How does a nanobody grip a surface made largely of loops, where exposed backbone needs hydrogen-bond partners and oily side chains lie among acidic ones? That is the problem posed by this site on a bacterial Toxin YqcG C-terminal domain-containing protein.

The target reads: MLDHPESISGTNARGQLASRSSWRDQTVQGAWDQAVDAPQGGKFCPSCGTTVNVAPKSGIARDWDMSHNPSWTNRTFEPDIVRSAVIDDYNEGVMLECPQCNRSAGNNDSRFGGQ

The starting nanobody reads: QVQLVESGGGLVQAGGSLRLSCAASGRISGINTAGWYRQAPGKQRELVAAIFGNGGTIYGDFVKGRFTISRGNAKNTVYLQMNSLSVEDTAVYYCAALAFDVSPRPGRPEPPYDYWGQGTQVTVSS

Folding the sequences together gives this model.
């Protein structure tokens, strides 16, 4: 996920933003810390229970995804929302998920069991 | 706020059975991953069982098929059926879950939060 320049585009007719923000280190660490520890090390994906192993660390690629609930594409915003509020929202409602579950779900928020 | 409340613990003879219940109270929209943990005096807390969003389950190695985690019919309850109990199973059992509070803002659910119960004592006598 890449940082966007300061001039983030406005919302579309449905109130959605086309661009994505970047993750704060604390948000990434929080998603990892929240996940259930696997006995042999690593974390269980909350959706399917597969184990992911790479703890958050600068410069190290993770074997898991940050997943929004509700999904980013399902979030809507006022047309005049400021950049800082978009960044705050991007870093809320985030869970660790294995790539298979995250990528196969699209915008199906019900996979988390909490609707 | 959501609170997890365990029940069903108590004193049981070796070889016996207990069913632990974990109920989420307060305003919730659902429970994601849930699990049972236990801690005996002087020992580290250890995972007993977990159930995931897709219904899959895992168990600690010491369970050896004796325990079963399940969800209740409502989305706010998780159970642990414990059979063939031995004195080594004596511990405080804790429920933990990722749960979603009902959002005060429509269409903007609160992020999931990791909740823990206060624990229920299980004592197995020989």
């Amino acid at each position: 996920m890449l940082d966007h320049p300061e001039s983030i585009s406005g919302t579309n007719a449905r109130g959605q933003l086309a661009s994505r923000s970047s993750w704060r280190d604390q948000t990434v660490q929080g998603a990892w810390d929240q996940a259930v520890d696997a006995p042999q090390g690593g974390k269980f994906c909350p959706s399917c229970g597969t184990t992911v192993n790479v703890a958050p660390k600068s410069g190290i690629a993770r074997d898991w995804d940050m997943s929004h609930n509700p999904s980013w594409t399902n979030r809507t915003f006022e047309p005049d929302i400021v950049r800082s509020a978009v960044i705050d929202d991007y870093n809320e409602g985030v869970m660790l998920e294995c790539p298979q579950c995250n990528r196969s779900a699209g915008n199906n928020d019900s996979r988390f069991g909490g609707q | 706020q959501v609170q997890l409340v365990e029940s069903g613990g108590g004193l049981v003879q070796a070889g016996g059975s207990l069913r632990l219940s974990c109920a989420a109270s307060g305003r919730i929209s659902g429970i994601n991953t849930a699990g049972w943990y236990r801690q005996a005096p002087g020992k580290q807390r250890e995972l007993v069982a977990a159930i995931f969003g897709n219904g899959g389950t895992i168990y600690g190695d010491f369970v050896k098929g004796r325990f079963t985690i399940s969800r209740g019919n409502a989305k706010n309850t998780v159970y642990l059926q414990m059979n063939s109990l031995s004195v080594e199973d004596t511990a405080v059992y804790y429920c933990a879950a990722l749960a979603f509070d009902v959002s005060p803002r429509p269409g903007r659910p609160e992020p999931p939060y990791d909740y823990w119960g206060q624990g229920t004592q299980v004592t197995v006598s020989s």

Every structure and effect on binding here comes from computation, not experiment. Numbering is sequential along each chain, not an antibody scheme, and all mutations are in the binder.

Does binding change with serine 29 to alanine, isoleucine 31 to arginine, phenylalanine 100 to tryptophan and proline 109 to alanine? It seems to: predicted binding weakens. In the starting design, our first reference, Phe100 in CDR3 rests against the target's Asn69 and Met95, and Pro109 against its Pro70. The variant cannot be placed reliably, leaving the cause open.

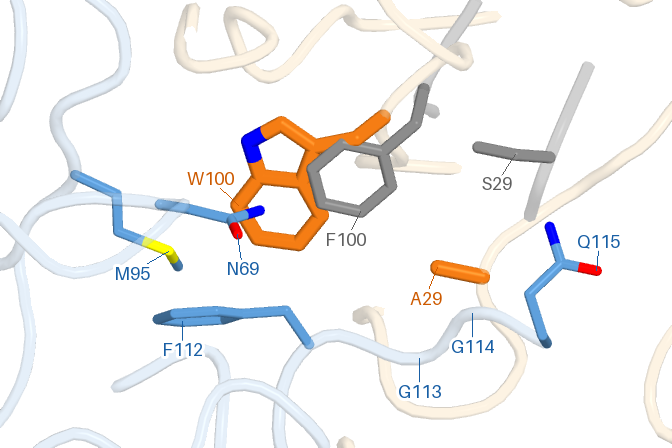
Phenylalanine 100 to tryptophan and serine 29 to alanine near target Asn69, Met95 and Gly114, with old side chains gray, new ones orange and the target blue. Throughout, dashed lines are the polar contacts of just the one model drawn; only those that persist from model to model count as bonds in the text.

Does the proline 112 to valine variant bind more tightly than the reference? Yes, it is predicted to, and it becomes the reference. The contacts hardly explain why: this CDR3 position loses a backbone hydrogen bond to target Gln34 and contact with Met95, although the binder's Leu98 gains contact with target Pro46.

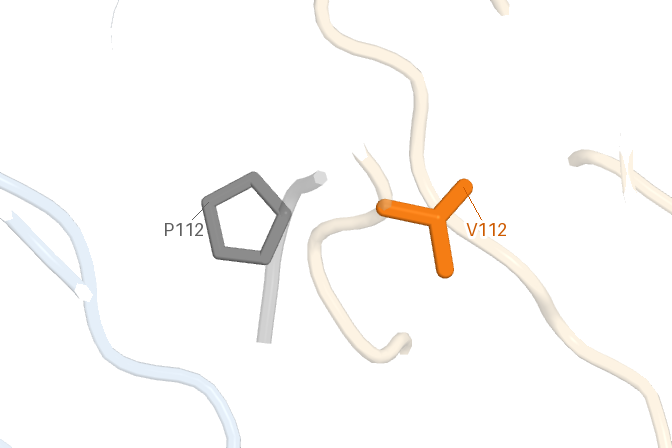
Proline 112 to valine, with the old binder laid onto the new pose.

Is binding impaired by glycine 30 to histidine, phenylalanine 52 to tryptophan, valine 112 to glutamine and tyrosine 113 to leucine? Yes, in the model. His30 hydrogen-bonds to the backbone of target Phe112, Trp52 reaches target Val36, and Gln112 bonds to target Gln34, while position 113 loses only a faint contact. Added contacts evidently need not mean a better fit.

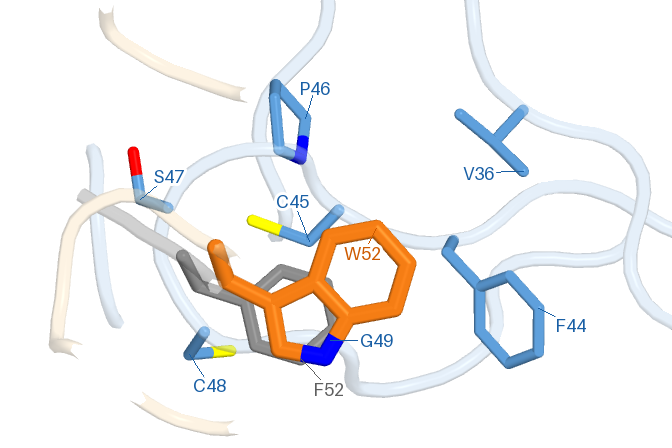
Phenylalanine 52 to tryptophan beside target Val36, Phe44 and Pro46.

How does the variant with isoleucine 31 to arginine and tyrosine 113 to phenylalanine compare with the reference? It is expected to bind far more weakly. The original residues only graze the target's Gly114 and Gln34, respectively, and no dependable structure emerges to explain the loss.

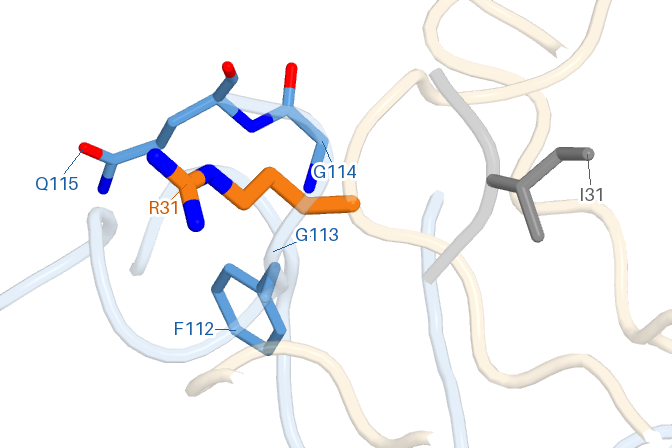
Isoleucine 31 to arginine, laid onto the earlier pose near target Phe112 through Gln115.

Tighter or looser binding after phenylalanine 52 to isoleucine and glycine 107 to tyrosine? Much looser, by prediction. In the reference, the Phe52 ring in CDR2 covers the target's Phe44, Pro46, Cys48 and Gly49, while Gly107 in CDR3 skims its Pro70. The variant's placement is uncertain, and either mutation could contribute.

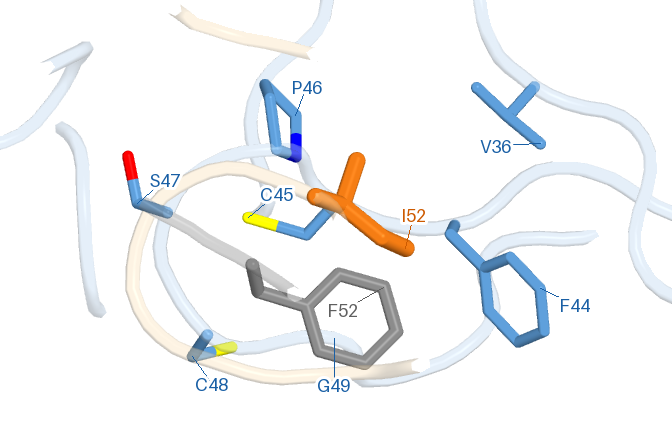
Phenylalanine 52 to isoleucine near target Val36 and Phe44 through Gly49.

What do asparagine 54 to proline, glycine 107 to glutamate, glutamate 110 to aspartate and valine 112 to proline do to the complex? They greatly weaken it in the calculation. Proline has no backbone NH, which may explain why position 54 loses its hydrogen bond with target Ser47. Contacts with target Pro46 and Cys48 also thin out, but no single mutation can be blamed.

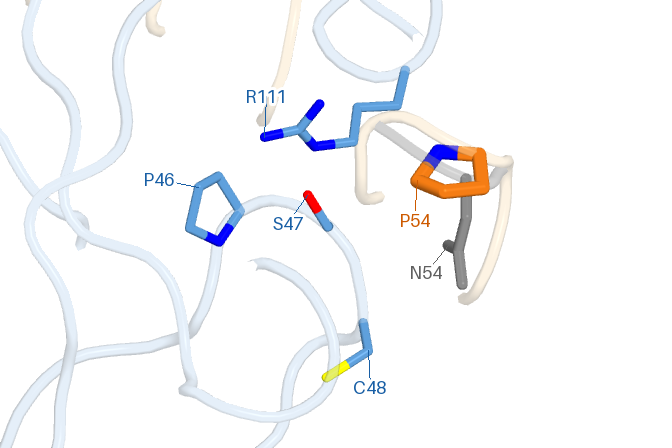
Asparagine 54 to proline beside target Ser47 and Cys48.

Does phenylalanine 52 to isoleucine alone affect binding? Apparently so: modelled binding weakens. Isoleucine keeps the target's Phe44, Cys48 and Gly49 but misses Pro46, and the binder's Thr33 loses its hold on that proline too. A flat ring probably spans this patch better than a branched chain.

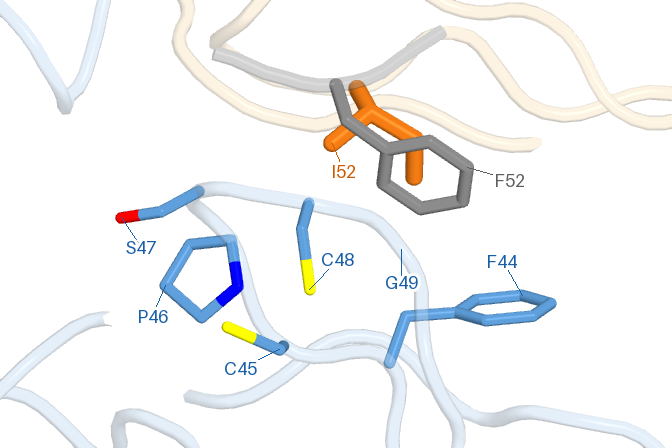
Phenylalanine 52 to isoleucine with target Phe44, Pro46 and Cys48.

Does the variant with arginine 108 to glycine and proline 109 to valine bind more tightly? No, less tightly, the model says. Valine keeps proline's glancing contacts, but glycine cannot replace arginine's salt bridge to Asp89 on a target helix. That lost charge pair is the likelier cause.

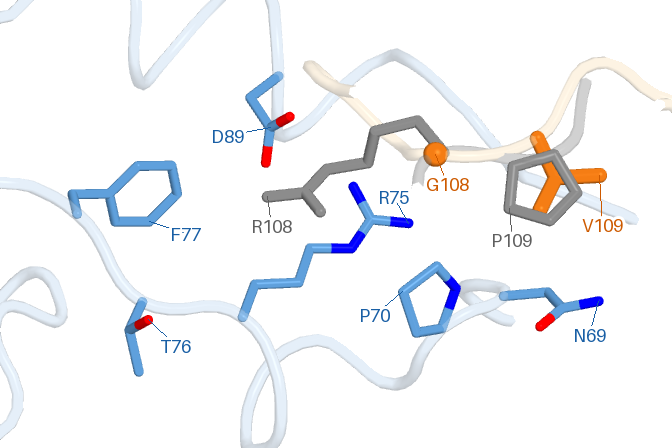
Arginine 108 to glycine and proline 109 to valine near target Pro70, Thr76 and Asp89.

Is binding impaired by isoleucine 31 to glutamate, glycine 53 to glutamate, phenylalanine 100 to valine and proline 111 to isoleucine? Yes, severely, as computed. In the reference, Gly53 makes a backbone hydrogen bond with target Pro46, and Phe100 touches target Asn69, Met95 and Phe112. Crowding the first spot or underfilling the second could hurt, but without a trustworthy structure this is conjecture.

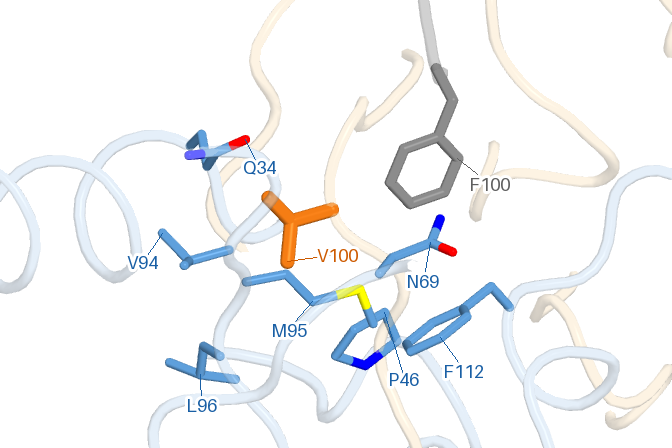
Phenylalanine 100 to valine, laid onto the earlier pose near target Asn69, Met95 and Phe112.

How does the nanobody fare with leucine 98 to tyrosine and proline 111 to glutamate? Its predicted binding is much weaker than the reference's. Position 98 trades the target's nonpolar Pro46 for its polar Gln34, and position 111 loses a light touch on target Gly93. Tyrosine may fit poorly here, or the added negative charge may be unwelcome.

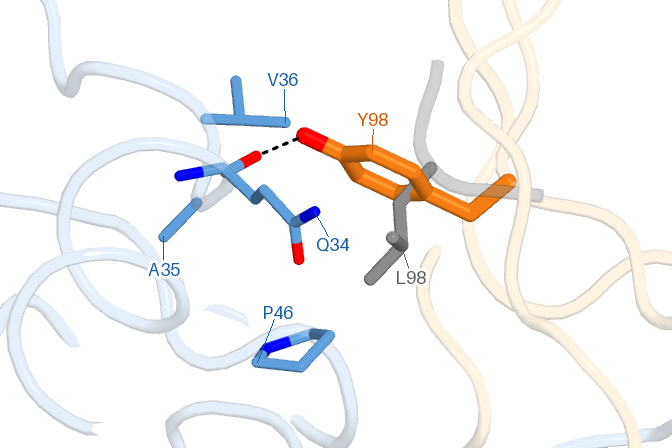
Leucine 98 to tyrosine near target Gln34 and Pro46.

Tighter or looser after glycine 107 to leucine? Far looser in the model, with no convincing bound arrangement. Glycine merely brushes target Pro70, so its value may lie in letting CDR3 bend, or approach the target, in a way that side chains hinder.

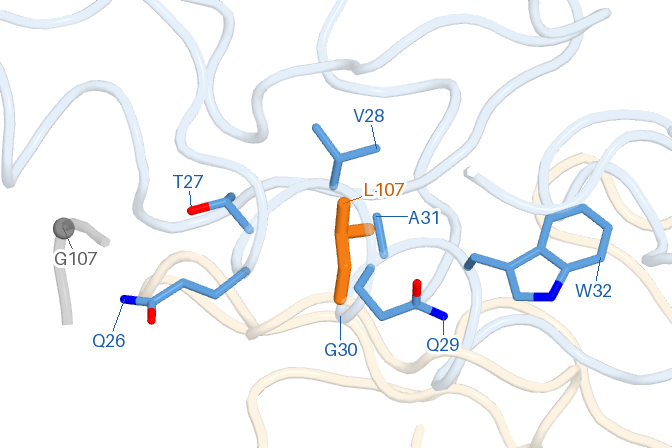
Glycine 107 to leucine, laid onto the earlier pose, with target Gln26 through Trp32.

What does proline 111 to threonine do to the strength of the complex? Nothing notable is predicted, and the reference stays. Only a marginal contact with target Gly93 disappears, suggesting that this ring contributes little.

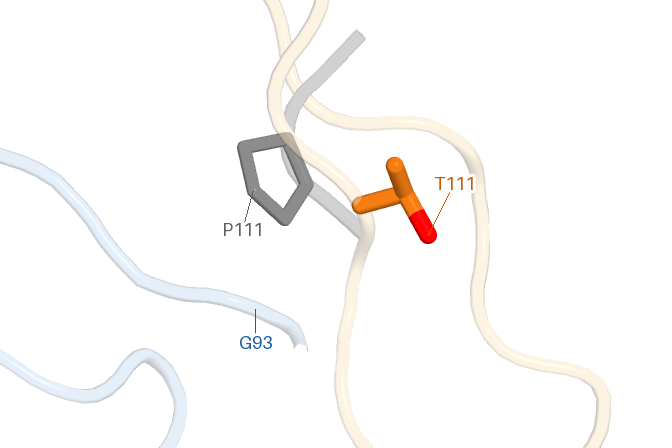
Proline 111 to threonine near target Gly93, with the old binder laid onto the new pose.

Does asparagine 54 to threonine affect binding? It seems to: computed binding weakens. Threonine keeps the backbone hydrogen bond with target Ser47 and adds one from its side chain, but no longer meets target Cys48. The binder's Phe100 also parts from target Phe112, so lost packing may outweigh the extra bond.

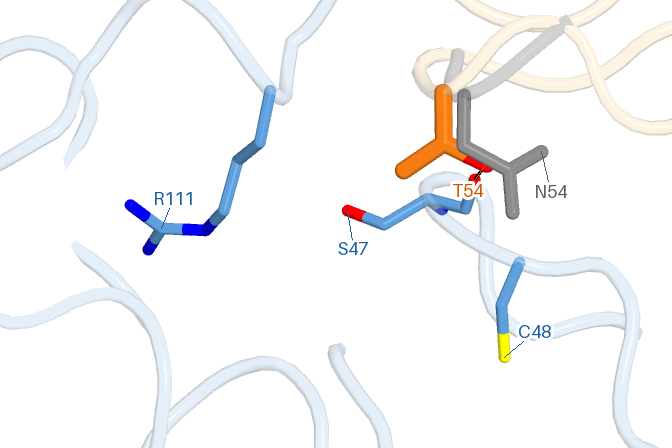
Asparagine 54 to threonine beside target Ser47, Cys48 and Arg111.

Does the variant with isoleucine 58 to arginine and aspartate 114 to lysine bind more tightly? Yes, by prediction, and both mutations carry forward. Arg58 still lies against target Phe44 and adds a hydrogen bond to the backbone of target Gly49. Where Asp114 had no lasting contact, Lys114 forms a salt bridge with the target's Asp37 and hydrogen bonds with its Asp33, Gln34 and Ala35, despite its like-charged Lys43 nearby. Long, positive side chains plausibly suit these oxygen-rich spots, though their contributions cannot be separated.

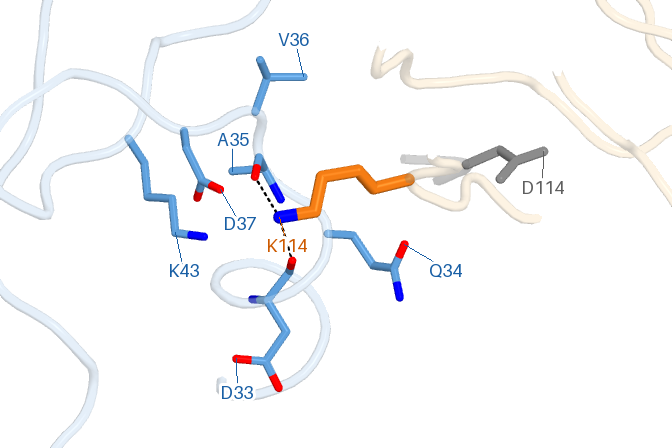
Aspartate 114 to lysine near target Asp33, Gln34, Asp37 and Lys43.

Is binding impaired by threonine 33 to serine, glycine 53 to alanine, phenylalanine 100 to leucine and valine 102 to proline? Not at all; predicted binding is enhanced, and this becomes the reference. Ala53 keeps the backbone hydrogen bond with target Pro46 and adds others with target Ser47 and Gln115. Ser33 still touches that proline but loses its bond to it, Leu100 keeps target Phe112 but loses Met95, and position 102 stays clear of the target. Closer backbone pairing may explain the gain, although no mutation is tested alone.

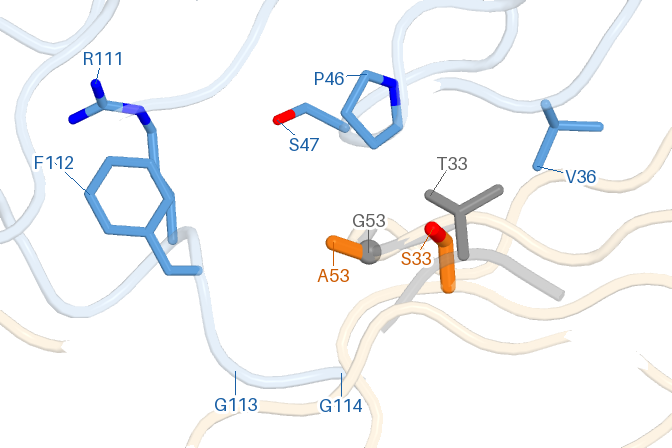
Glycine 53 to alanine and threonine 33 to serine near target Pro46, Ser47 and Phe112.

How does binding compare after phenylalanine 52 to tyrosine, arginine 58 to isoleucine, glycine 107 to alanine and tyrosine 113 to phenylalanine? It is expected to be far weaker, and the bound structure is uncertain. The mutations put at risk Phe52's nonpolar fit, Arg58's bond to target Gly49, and a backbone bond that Gly107 by now makes with target Thr76.

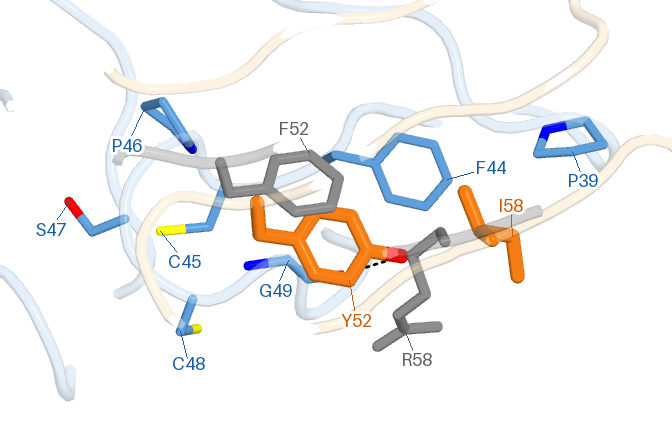
Phenylalanine 52 to tyrosine and arginine 58 to isoleucine near target Phe44, Pro46 and Gly49.

The best design, predicted to bind far more tightly than the start, therefore carries Ser33, Ala53, Arg58, Leu100, Pro102, Val112 and Lys114: QVQLVESGGGLVQAGGSLRLSCAASGRISGINSAGWYRQAPGKQRELVAAIFANGGTRYGDFVKGRFTISRGNAKNTVYLQMNSLSVEDTAVYYCAALALDPSPRPGRPEPVYKYWGQGTQVTVSS

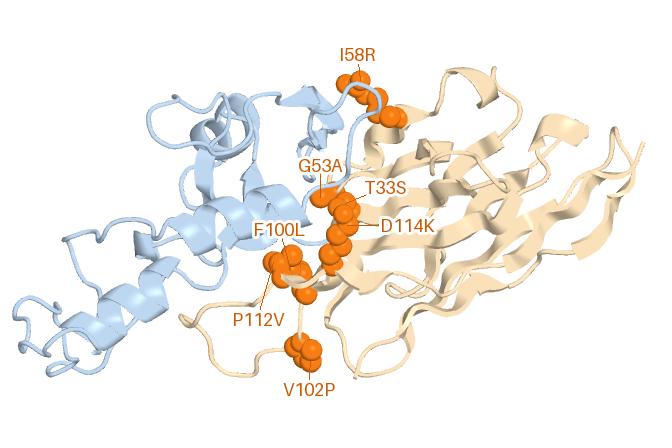
The final complex, with the target pale blue, the binder pale orange and the mutated side chains as orange spheres.

What does this target want from a binder? The predictions favor a CDR2 fitted to the target's stretch from Phe44 to Gly49: phenylalanine at 52 for cover, with a small residue at 53 and asparagine at 54 for backbone pairing. In CDR3 they favor leucine at 98 against target Pro46, a nonpolar residue at 100 against target Phe112, arginine at 108 facing target Asp89, and valine at 112. Arginine at 58 and lysine at 114 are favored as a pair. Of these preferences, only those at 52, 54 and 112 rest on single mutations.

The predictions argue against stripping the ring from the binder's position 52, putting threonine or proline at 54, and above all replacing Gly107: every variant that gives it a side chain is computed to bind far more weakly.